# Tuning a minibinder against a Cuscuta pectinesterase inhibitor domain

Target, a pectinesterase inhibitor domain-containing protein from Cuscuta epithymum: MTSSSHKLPIIFSFFLALVSFTTVNGDLIDTVCAKTLRPASCQQTLRSDPRSTTADLKGLGLVSVDIATKQAISGKALAQGLLNVNFDQRVKSAISSCLEKYDDSVFYLGQCSESLRSGNYGGLNFEASSAGNSIGACEDGFADLPKPEPRQLETANSNLQGVCDIVLVISNLLFKAKRFIN

Starting minibinder, 71 residues: MKVLEKLKELSKKYPGLKAFYMKPDDDDDDIVGIGVMGKKNGKYIKFYEEVPDNEEDQEKAYKKILELIEK

Folding the sequences together gives this model.
Amino acid sequence: MTSSSHKLPIIFSFFLALVSFTTVNGDLIDTVCAKTLRPASCQQTLRSDPRSTTADLKGLGLVSVDIATKQAISGKALAQGLLNVNFDQRVKSAISSCLEKYDDSVFYLGQCSESLRSGNYGGLNFEASSAGNSIGACEDGFADLPKPEPRQLETANSNLQGVCDIVLVISNLLFKAKRFIN
Amino acid sequence: MKVLEKLKELSKKYPGLKAFYMKPDDDDDDIVGIGVMGKKNGKYIKFYEEVPDNEEDQEKAYKKILELIEK
């Protein structure tokens, strides 16, 4: 009678190992998103874009910058359109300030692709953090108002801050990788 | 006065500009990222350099920032 008490632990360990190594694309996106402030939102953002599934880290950075840039342009247009709505004057002033912050964010994100292509990952960090901070300043403009922030603007701000955080994480990973190779 | 403190004062003098000062904490490289970016008189400006972590090289980068701002 050669029954062994090891069969169940071996099967369990083998099953866990198989689950851990099932996808290469998932590993990179999992690695990046685990370092972001909102990992689930990061996963949804990156996996919704078919370019992400075949990208290396630099390619994932370029996809993230493109997503962030498009969101910044859309958020700017949204803020412009909201100025035509009959809001309270203090809310209108906050929306007008957000329009400026979105314009700033479009400029900062516009710098990111060149920084990525040239291997200037410290500059990429500066540009992405500046973009995210500009949207944070937009959000802060509503904090003390007795009237609520427009829901569409709140959602746009949250989404863009999330993608800027993805770019920041990727900039840090690329910065470290460049120093190891060089 | 150290460049970090000079950059803080620069940000106060020009509220439309963001100053950037970054040292990596856990690496063998002694580098500092120094920069400025934002709006001055309705025009966007940008400067970013990585320099060795010493006063002389940091001051050289800061001088370039001042030249850019005063252009």

The site is a mostly helical surface of the target, with aromatic residues (Phe107, Tyr108, Phe126, Phe175) set among charged ones (Asp103, Asp104, Glu127, Arg179). The binder meets it with three strands and an acidic loop. Changes always refer to the binder, and residues numbered 100 or above belong to the target.

All structures here are models, and every binding outcome is a computed estimate, untested in the lab. Each round modifies the reference, meaning the best design so far, and is compared with it.

## The strands and the neighboring loop

Round 1 combines F20Y, P24D, M37H and Y44R, which make predicted binding much weaker. In the reference, binder Phe20 rests on target Phe126, Pro24 on Phe175, Met37 across Phe107, Tyr108, Phe126 and Glu127, and Tyr44 on Asp104 and Phe107. More polar side chains may suit these largely aromatic partners poorly, but the variant has no reliable placement and no single change can be blamed.

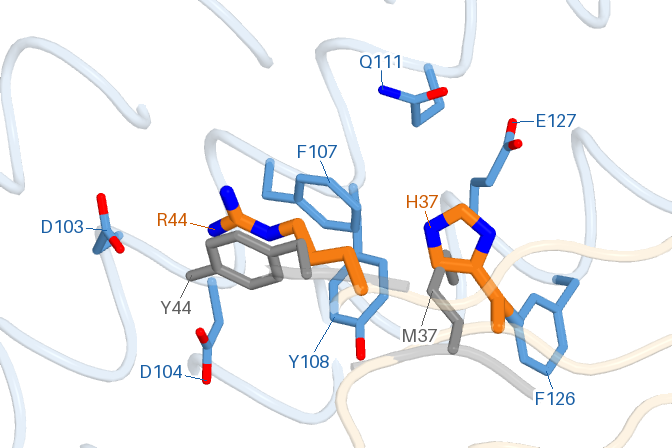
M37H and Y44R near target Asp104, Phe107, Tyr108 and Phe126, with old side chains gray, new ones orange and target residues blue. The close-ups each come from a single predicted structure, whose polar contacts are dashed; some don't hold up in repeat predictions, and the text doesn't count them.

Round 2 tries K18Q, M37A and K46Y, and the modeled complex suggests that they tighten binding. On strand 1, Gln18 keeps the lysine's packing against target Tyr108 and Ser130 and adds hydrogen bonds to Asn133, Ser134 and the Ser130 backbone. On strand 2, Ala37 reaches fewer residues than methionine, but its backbone now hydrogen-bonds to Tyr108. On strand 3, Tyr46 trades a salt bridge with Glu127 for a hydrogen bond and extends its packing from Gln111 to Phe126 and Glu127. The sheet plausibly fits more closely, though the credit cannot be divided. All three changes enter the reference.

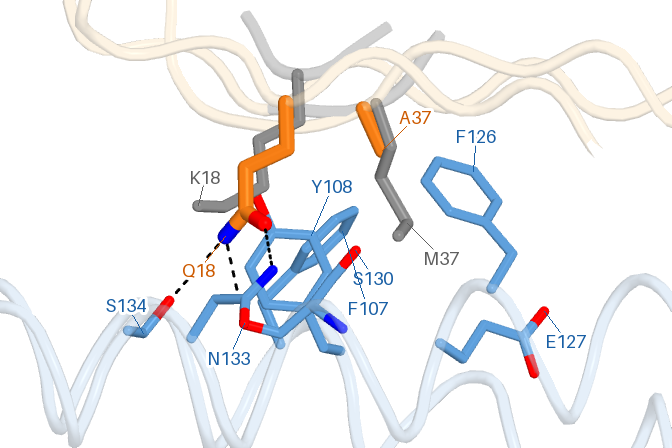
K18Q and M37A with target Tyr108, Phe126, Ser130, Asn133 and Ser134.

In round 3, with D26R, Y44F and E50K installed, the binder is expected to prove far inferior. No dependable pose emerges. Phenylalanine lacks the hydroxyl that helps binder Tyr44 hydrogen-bond to target Asp103 and Asp104, and Arg26 brings positive charge near Arg179. Either could hurt, as could the charge reversal at Glu50, which only grazes the target.

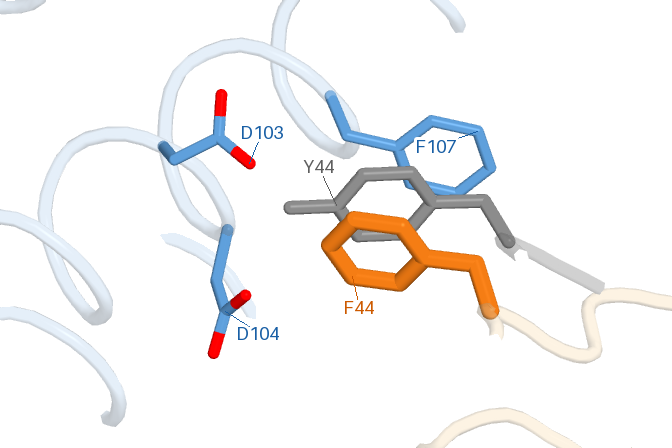
Y44F beside target Asp103, Asp104 and Phe107.

In round 4, once P24M is in the sequence, predicted affinity is higher. This loop position packs on target Phe175 both before and after, so no new partner explains the gain. A longer, flexible nonpolar side chain may simply fit the ring better, or losing proline may relax the loop. Met24 is carried forward.

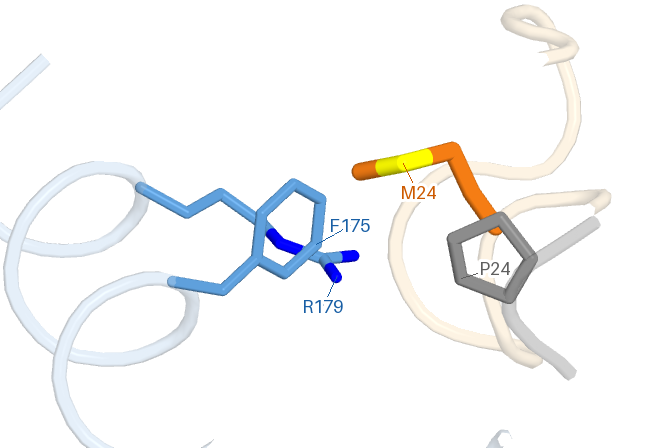
P24M near target Phe175 and Arg179.

## The strands facing target Phe107 and Phe126

In round 5, assuming the binder acquires Y46F, the complex is predicted to be much less stable. The model no longer settles on a binding position. Only a hydroxyl is removed, which suggests that the hydrogen bond from binder Tyr46 to target Glu127 matters and that a ring alone is insufficient.

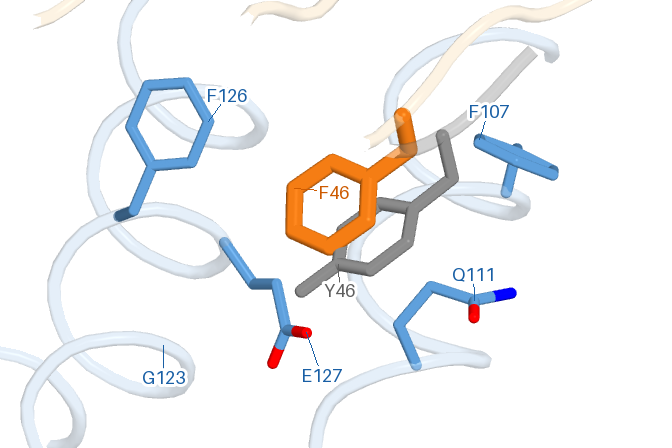
Y46F among target Gln111, Phe126 and Glu127.

Round 6 tests Y44H, which is predicted to leave the binder far poorer than the reference. Binder Tyr44 hydrogen-bonds to the side chains and backbones of target Asp103 and Asp104. The shorter histidine still touches Phe107, but among those hydrogen bonds it keeps only the one to the Asp104 side chain. The pose shifts, and binder Gln18 loses contacts with Tyr108 and Ser130. A new salt bridge from binder Lys39 to Asp104 apparently cannot compensate.

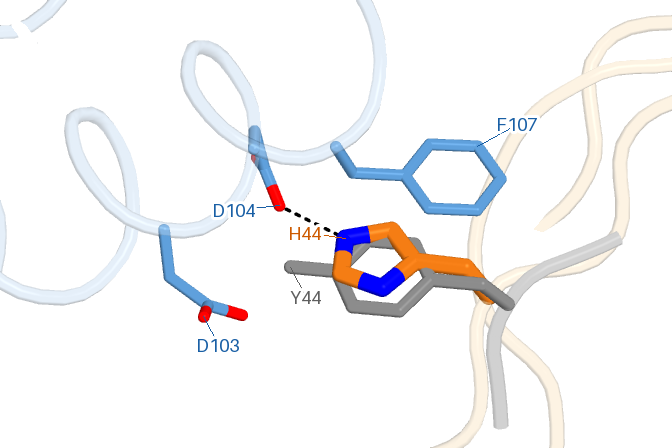
Y44H against target Asp103, Asp104 and Phe107.

Round 7 brings F20Y, M24D, Y44H and E67K, which make computed binding much weaker. Binder Tyr20 gains a hydrogen bond to target Asn125, Asp24 exchanges Phe175 packing for a salt bridge with Arg179, and helix position 67 has no lasting target contact either way. His44 again gives up most of the tyrosine's hydrogen bonding. Since Y44H alone causes a large drop, this round says little about its companions.

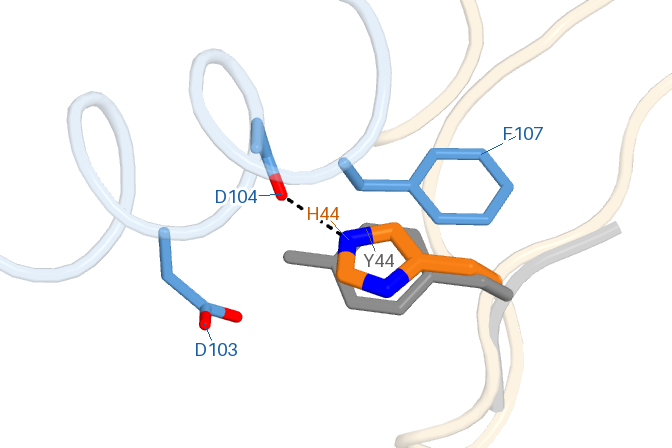
Y44H shown with target Asp103, Asp104 and Phe107.

Round 8 combines F20L, K39D, I45P and Y48F, and modeling suggests that they greatly loosen binding. With no trustworthy pose, the causes are inferred. Leu20 removes a ring from target Asn125 and Phe126, Asp39 turns a salt bridge with Asp103 into likely repulsion, and Pro45 may disrupt strand 3. Phe48 drops the hydroxyl from a ring lying over Asn120, Gly122, Gly123 and Phe126.

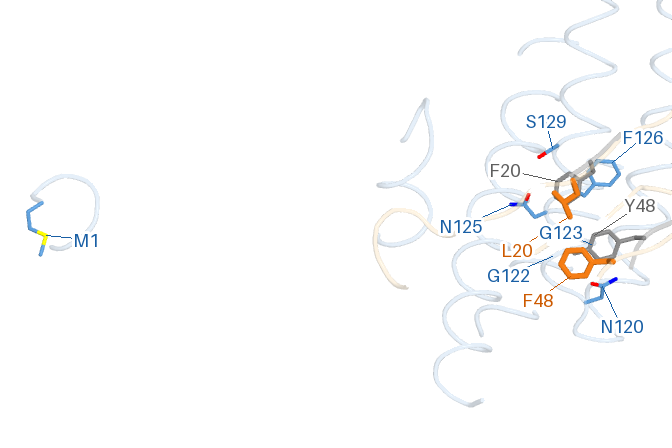
F20L and Y48F near target Asn120, Gly122, Gly123, Asn125 and Phe126.

In round 9, with I45D installed, the model predicts a far inferior binder and cannot place it reliably. Binder Ile45 only brushes target Phe107, so interface contacts do not explain the loss. Aspartate is a poor strand former and may destabilize the strand that presents Tyr44 and Tyr46.

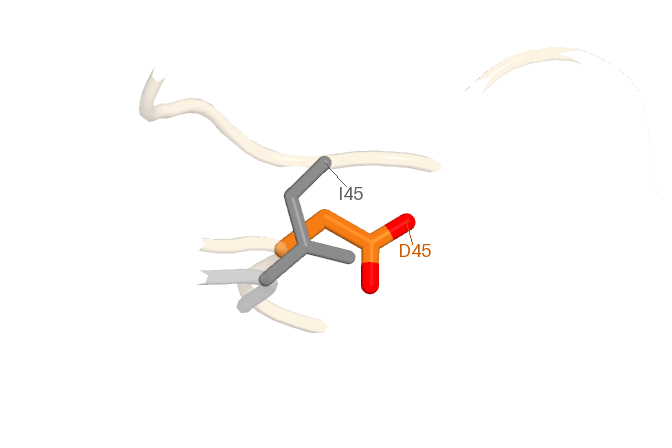
I45D, with no target residue close enough to be drawn.

## The Phe175 patch and the sheet beside it

In round 10, once M24F is in the sequence, computed affinity is essentially unchanged. Binder Phe24 keeps the packing on target Phe175, reaches Gly122 and makes a backbone hydrogen bond to Arg179. The added contacts bring no clear benefit, so either large nonpolar side chain seems to serve. The reference keeps Met24.

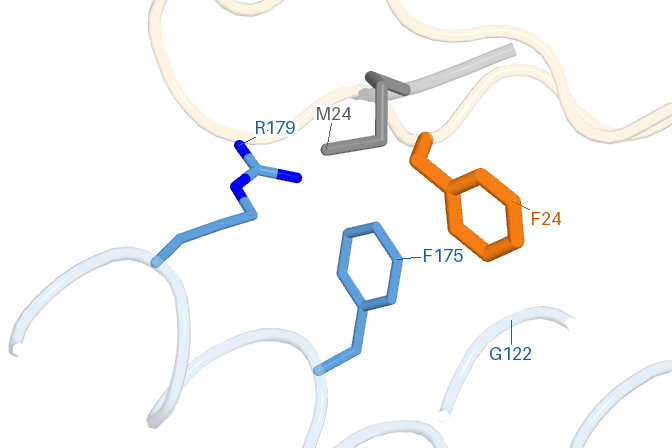
M24F beside target Gly122, Phe175 and Arg179.

In round 11, assuming the binder acquires D28L, G35L, A37I and G38W, the modeled complex is much less stable. It has no well-defined pose. Binder Gly35, Ala37 and Gly38 lie where strand 2 passes target Phe107, Tyr108 and Phe126, so added bulk could hold the sheet away or distort it. Asp28 has no persistent target contact to lose, and none of these effects is isolated.

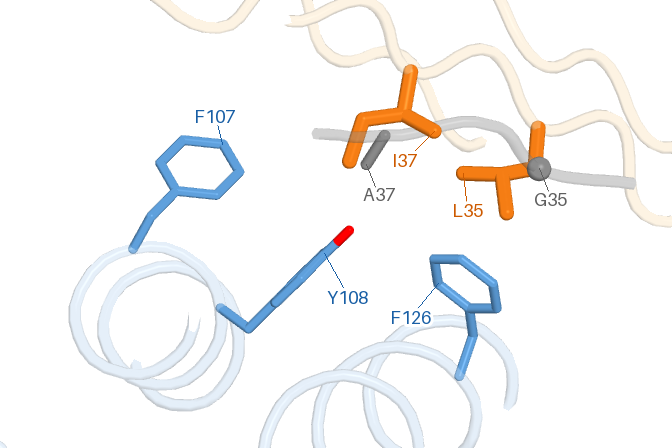
A37I and G35L facing target Phe107, Tyr108 and Phe126.

Round 12 tries F20M, V36R, Y44L and Y48W, predicted to leave a poorer binder than the reference. Binder Leu44 keeps target Phe107 but loses the hydrogen bonds to both aspartates. Trp48 still covers Gly122, Gly123 and Phe126 and hydrogen-bonds to Asn120, while position 36 remains marginal. The binder shifts, with Met20 leaving Asn125 and reaching Arg179 and Asn182, and Leu4 and Tyr21 meeting Phe180. These gains seem not to offset the losses, which include the Gln18 bond to Ser134 and the Ala37 bond to Tyr108.

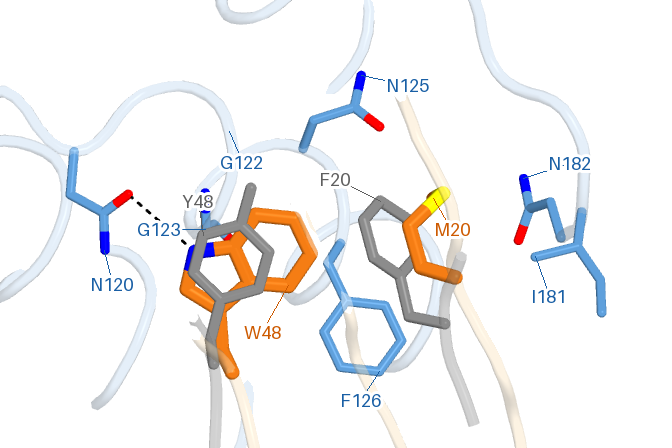
Y48W and F20M near target Asn120, Gly122, Gly123, Phe126 and Asn182.

Round 13 introduces L4K, F20Y, D26I and D30E, which make predicted binding stronger. Binder Tyr20 preserves the packing on target Asn125 and Phe126 and adds a hydrogen bond to Asn125. Ile26 lies against Phe175 and Arg179, where aspartate made no lasting contact, and Met24 now reaches Gly122. Positions 4 and 30 make no steady contact, so Tyr20 and Ile26 are the likelier contributors, although neither is tested alone. Gln18 loses its Tyr108 packing and Tyr44 its bond to the Asp103 side chain. All four changes join the reference.

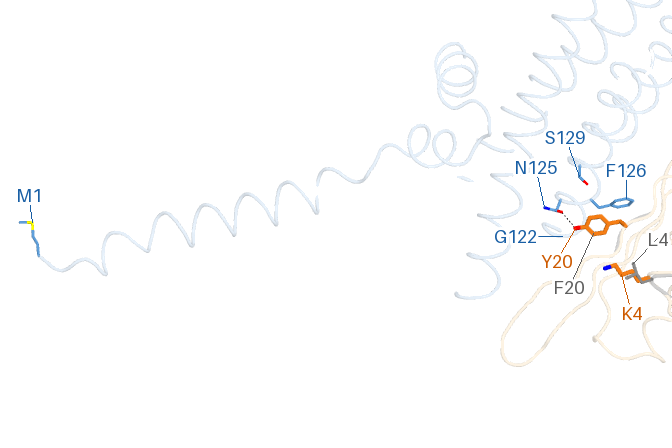
F20Y and L4K, with target Gly122, Asn125, Phe126 and Ser129.

## The aromatic face of strand 3

Round 14 combines Q18I, M24I, Y46E and Y48W, and the model suggests a much looser hold on the target. No pose can be trusted. Binder Ile18 cannot make glutamine's side-chain hydrogen bonds, and Glu46 puts negative charge beside target Glu127 while removing a ring. Both are plausible culprits, but the reshaped side chains at 24 and 48 may also contribute.

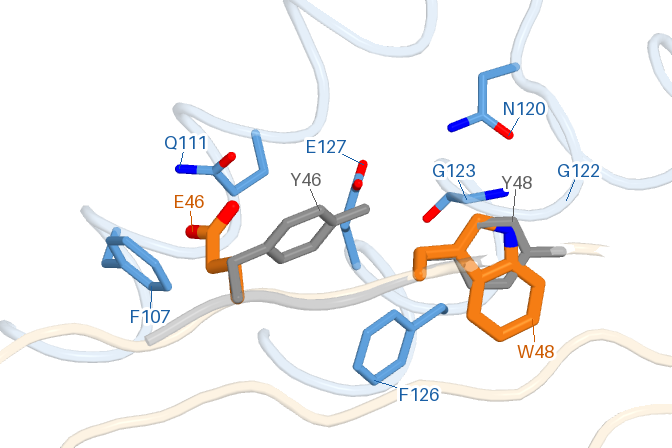
Y46E and Y48W laid onto the reference pose, near target Gln111, Asn120, Phe126 and Glu127.

In round 15, with Y48I installed, the binder is expected to be far inferior. Binder Tyr48 spans target Asn120, Gly122, Gly123 and Phe126, whereas isoleucine reaches only Phe126. Glycines leave a shallow surface that a flat ring probably covers better than a short, branched group. Binder Gln18 also rearranges and loses its bond to Asn133.

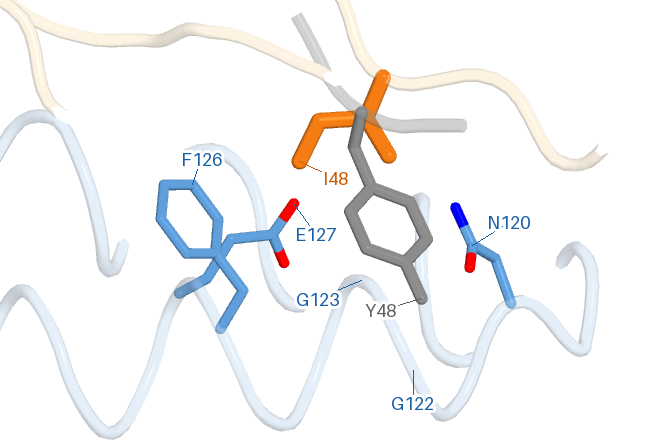
Y48I over target Asn120, Gly122, Gly123 and Phe126.

Round 16 returns to Y44H, and once it is in the current reference, predicted affinity is lower. As before, binder His44 keeps target Phe107 and a bond to Asp104 but loses the hydrogen bonds to the aspartates' backbone. Ala37 also loses its bond to Tyr108, and Lys39 gains salt bridges with Glu100 and Asp104. The penalty is milder than in round 6, but tyrosine is preferred in both backgrounds.

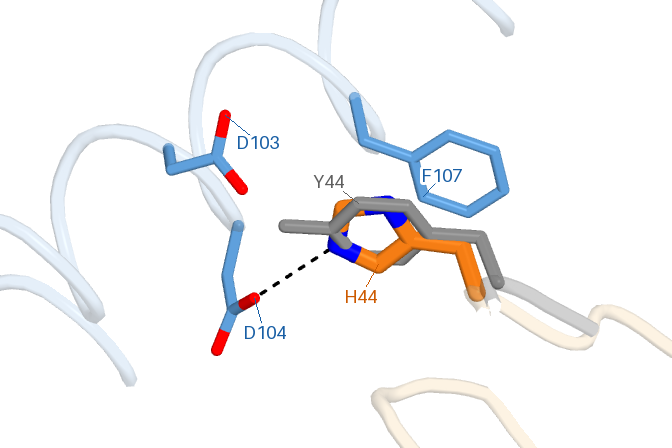
Y44H next to target Asp103, Asp104 and Phe107.

## What the target asks of a binder

The best design comes from round 13 and carries L4K, K18Q, F20Y, P24M, D26I, D30E, M37A and K46Y. It has a confidently modeled interface and is predicted to bind far better than the start.

Its sequence: MKVKEKLKELSKKYPGLQAYYMKMDIDDDEIVGIGVAGKKNGKYIYFYEEVPDNEEDQEKAYKKILELIEK

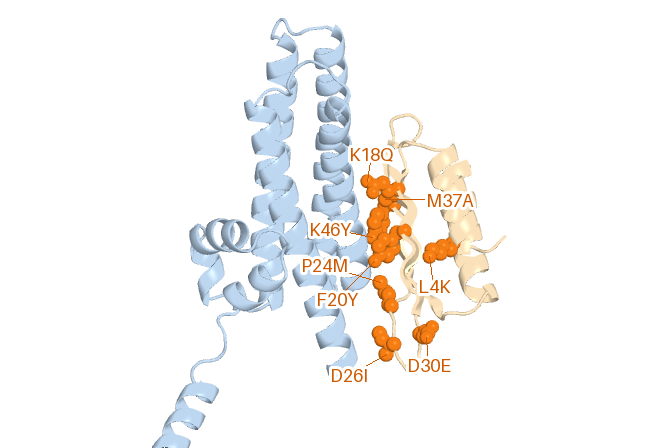
The whole final complex, with the target pale blue, the binder pale orange and side chains that differ from the start as orange spheres.

The predictions favor three tyrosines on binder strand 3, each supported by a single-change test. Tyr44 packs on target Phe107 and hydrogen-bonds at Asp103 and Asp104, Tyr46 offers its hydroxyl to Glu127, and Tyr48 covers the glycine patch beside Phe126. In the loop, they favor methionine or phenylalanine at 24 against Phe175.

With evidence only from combined changes, they also favor Gln18 for bonding to Ser130, Asn133 and Ser134, Tyr20 at Asn125 and Phe126, nonpolar Ile26 against Phe175 and Arg179, and a small Ala37 near Tyr108.

The models argue against shortening Tyr44, removing the Tyr46 hydroxyl, replacing the Tyr48 ring with isoleucine, or putting aspartate at 45. More tentatively, they disfavor bulk at 35, 37 and 38, and acidic side chains facing the target's own acidic residues.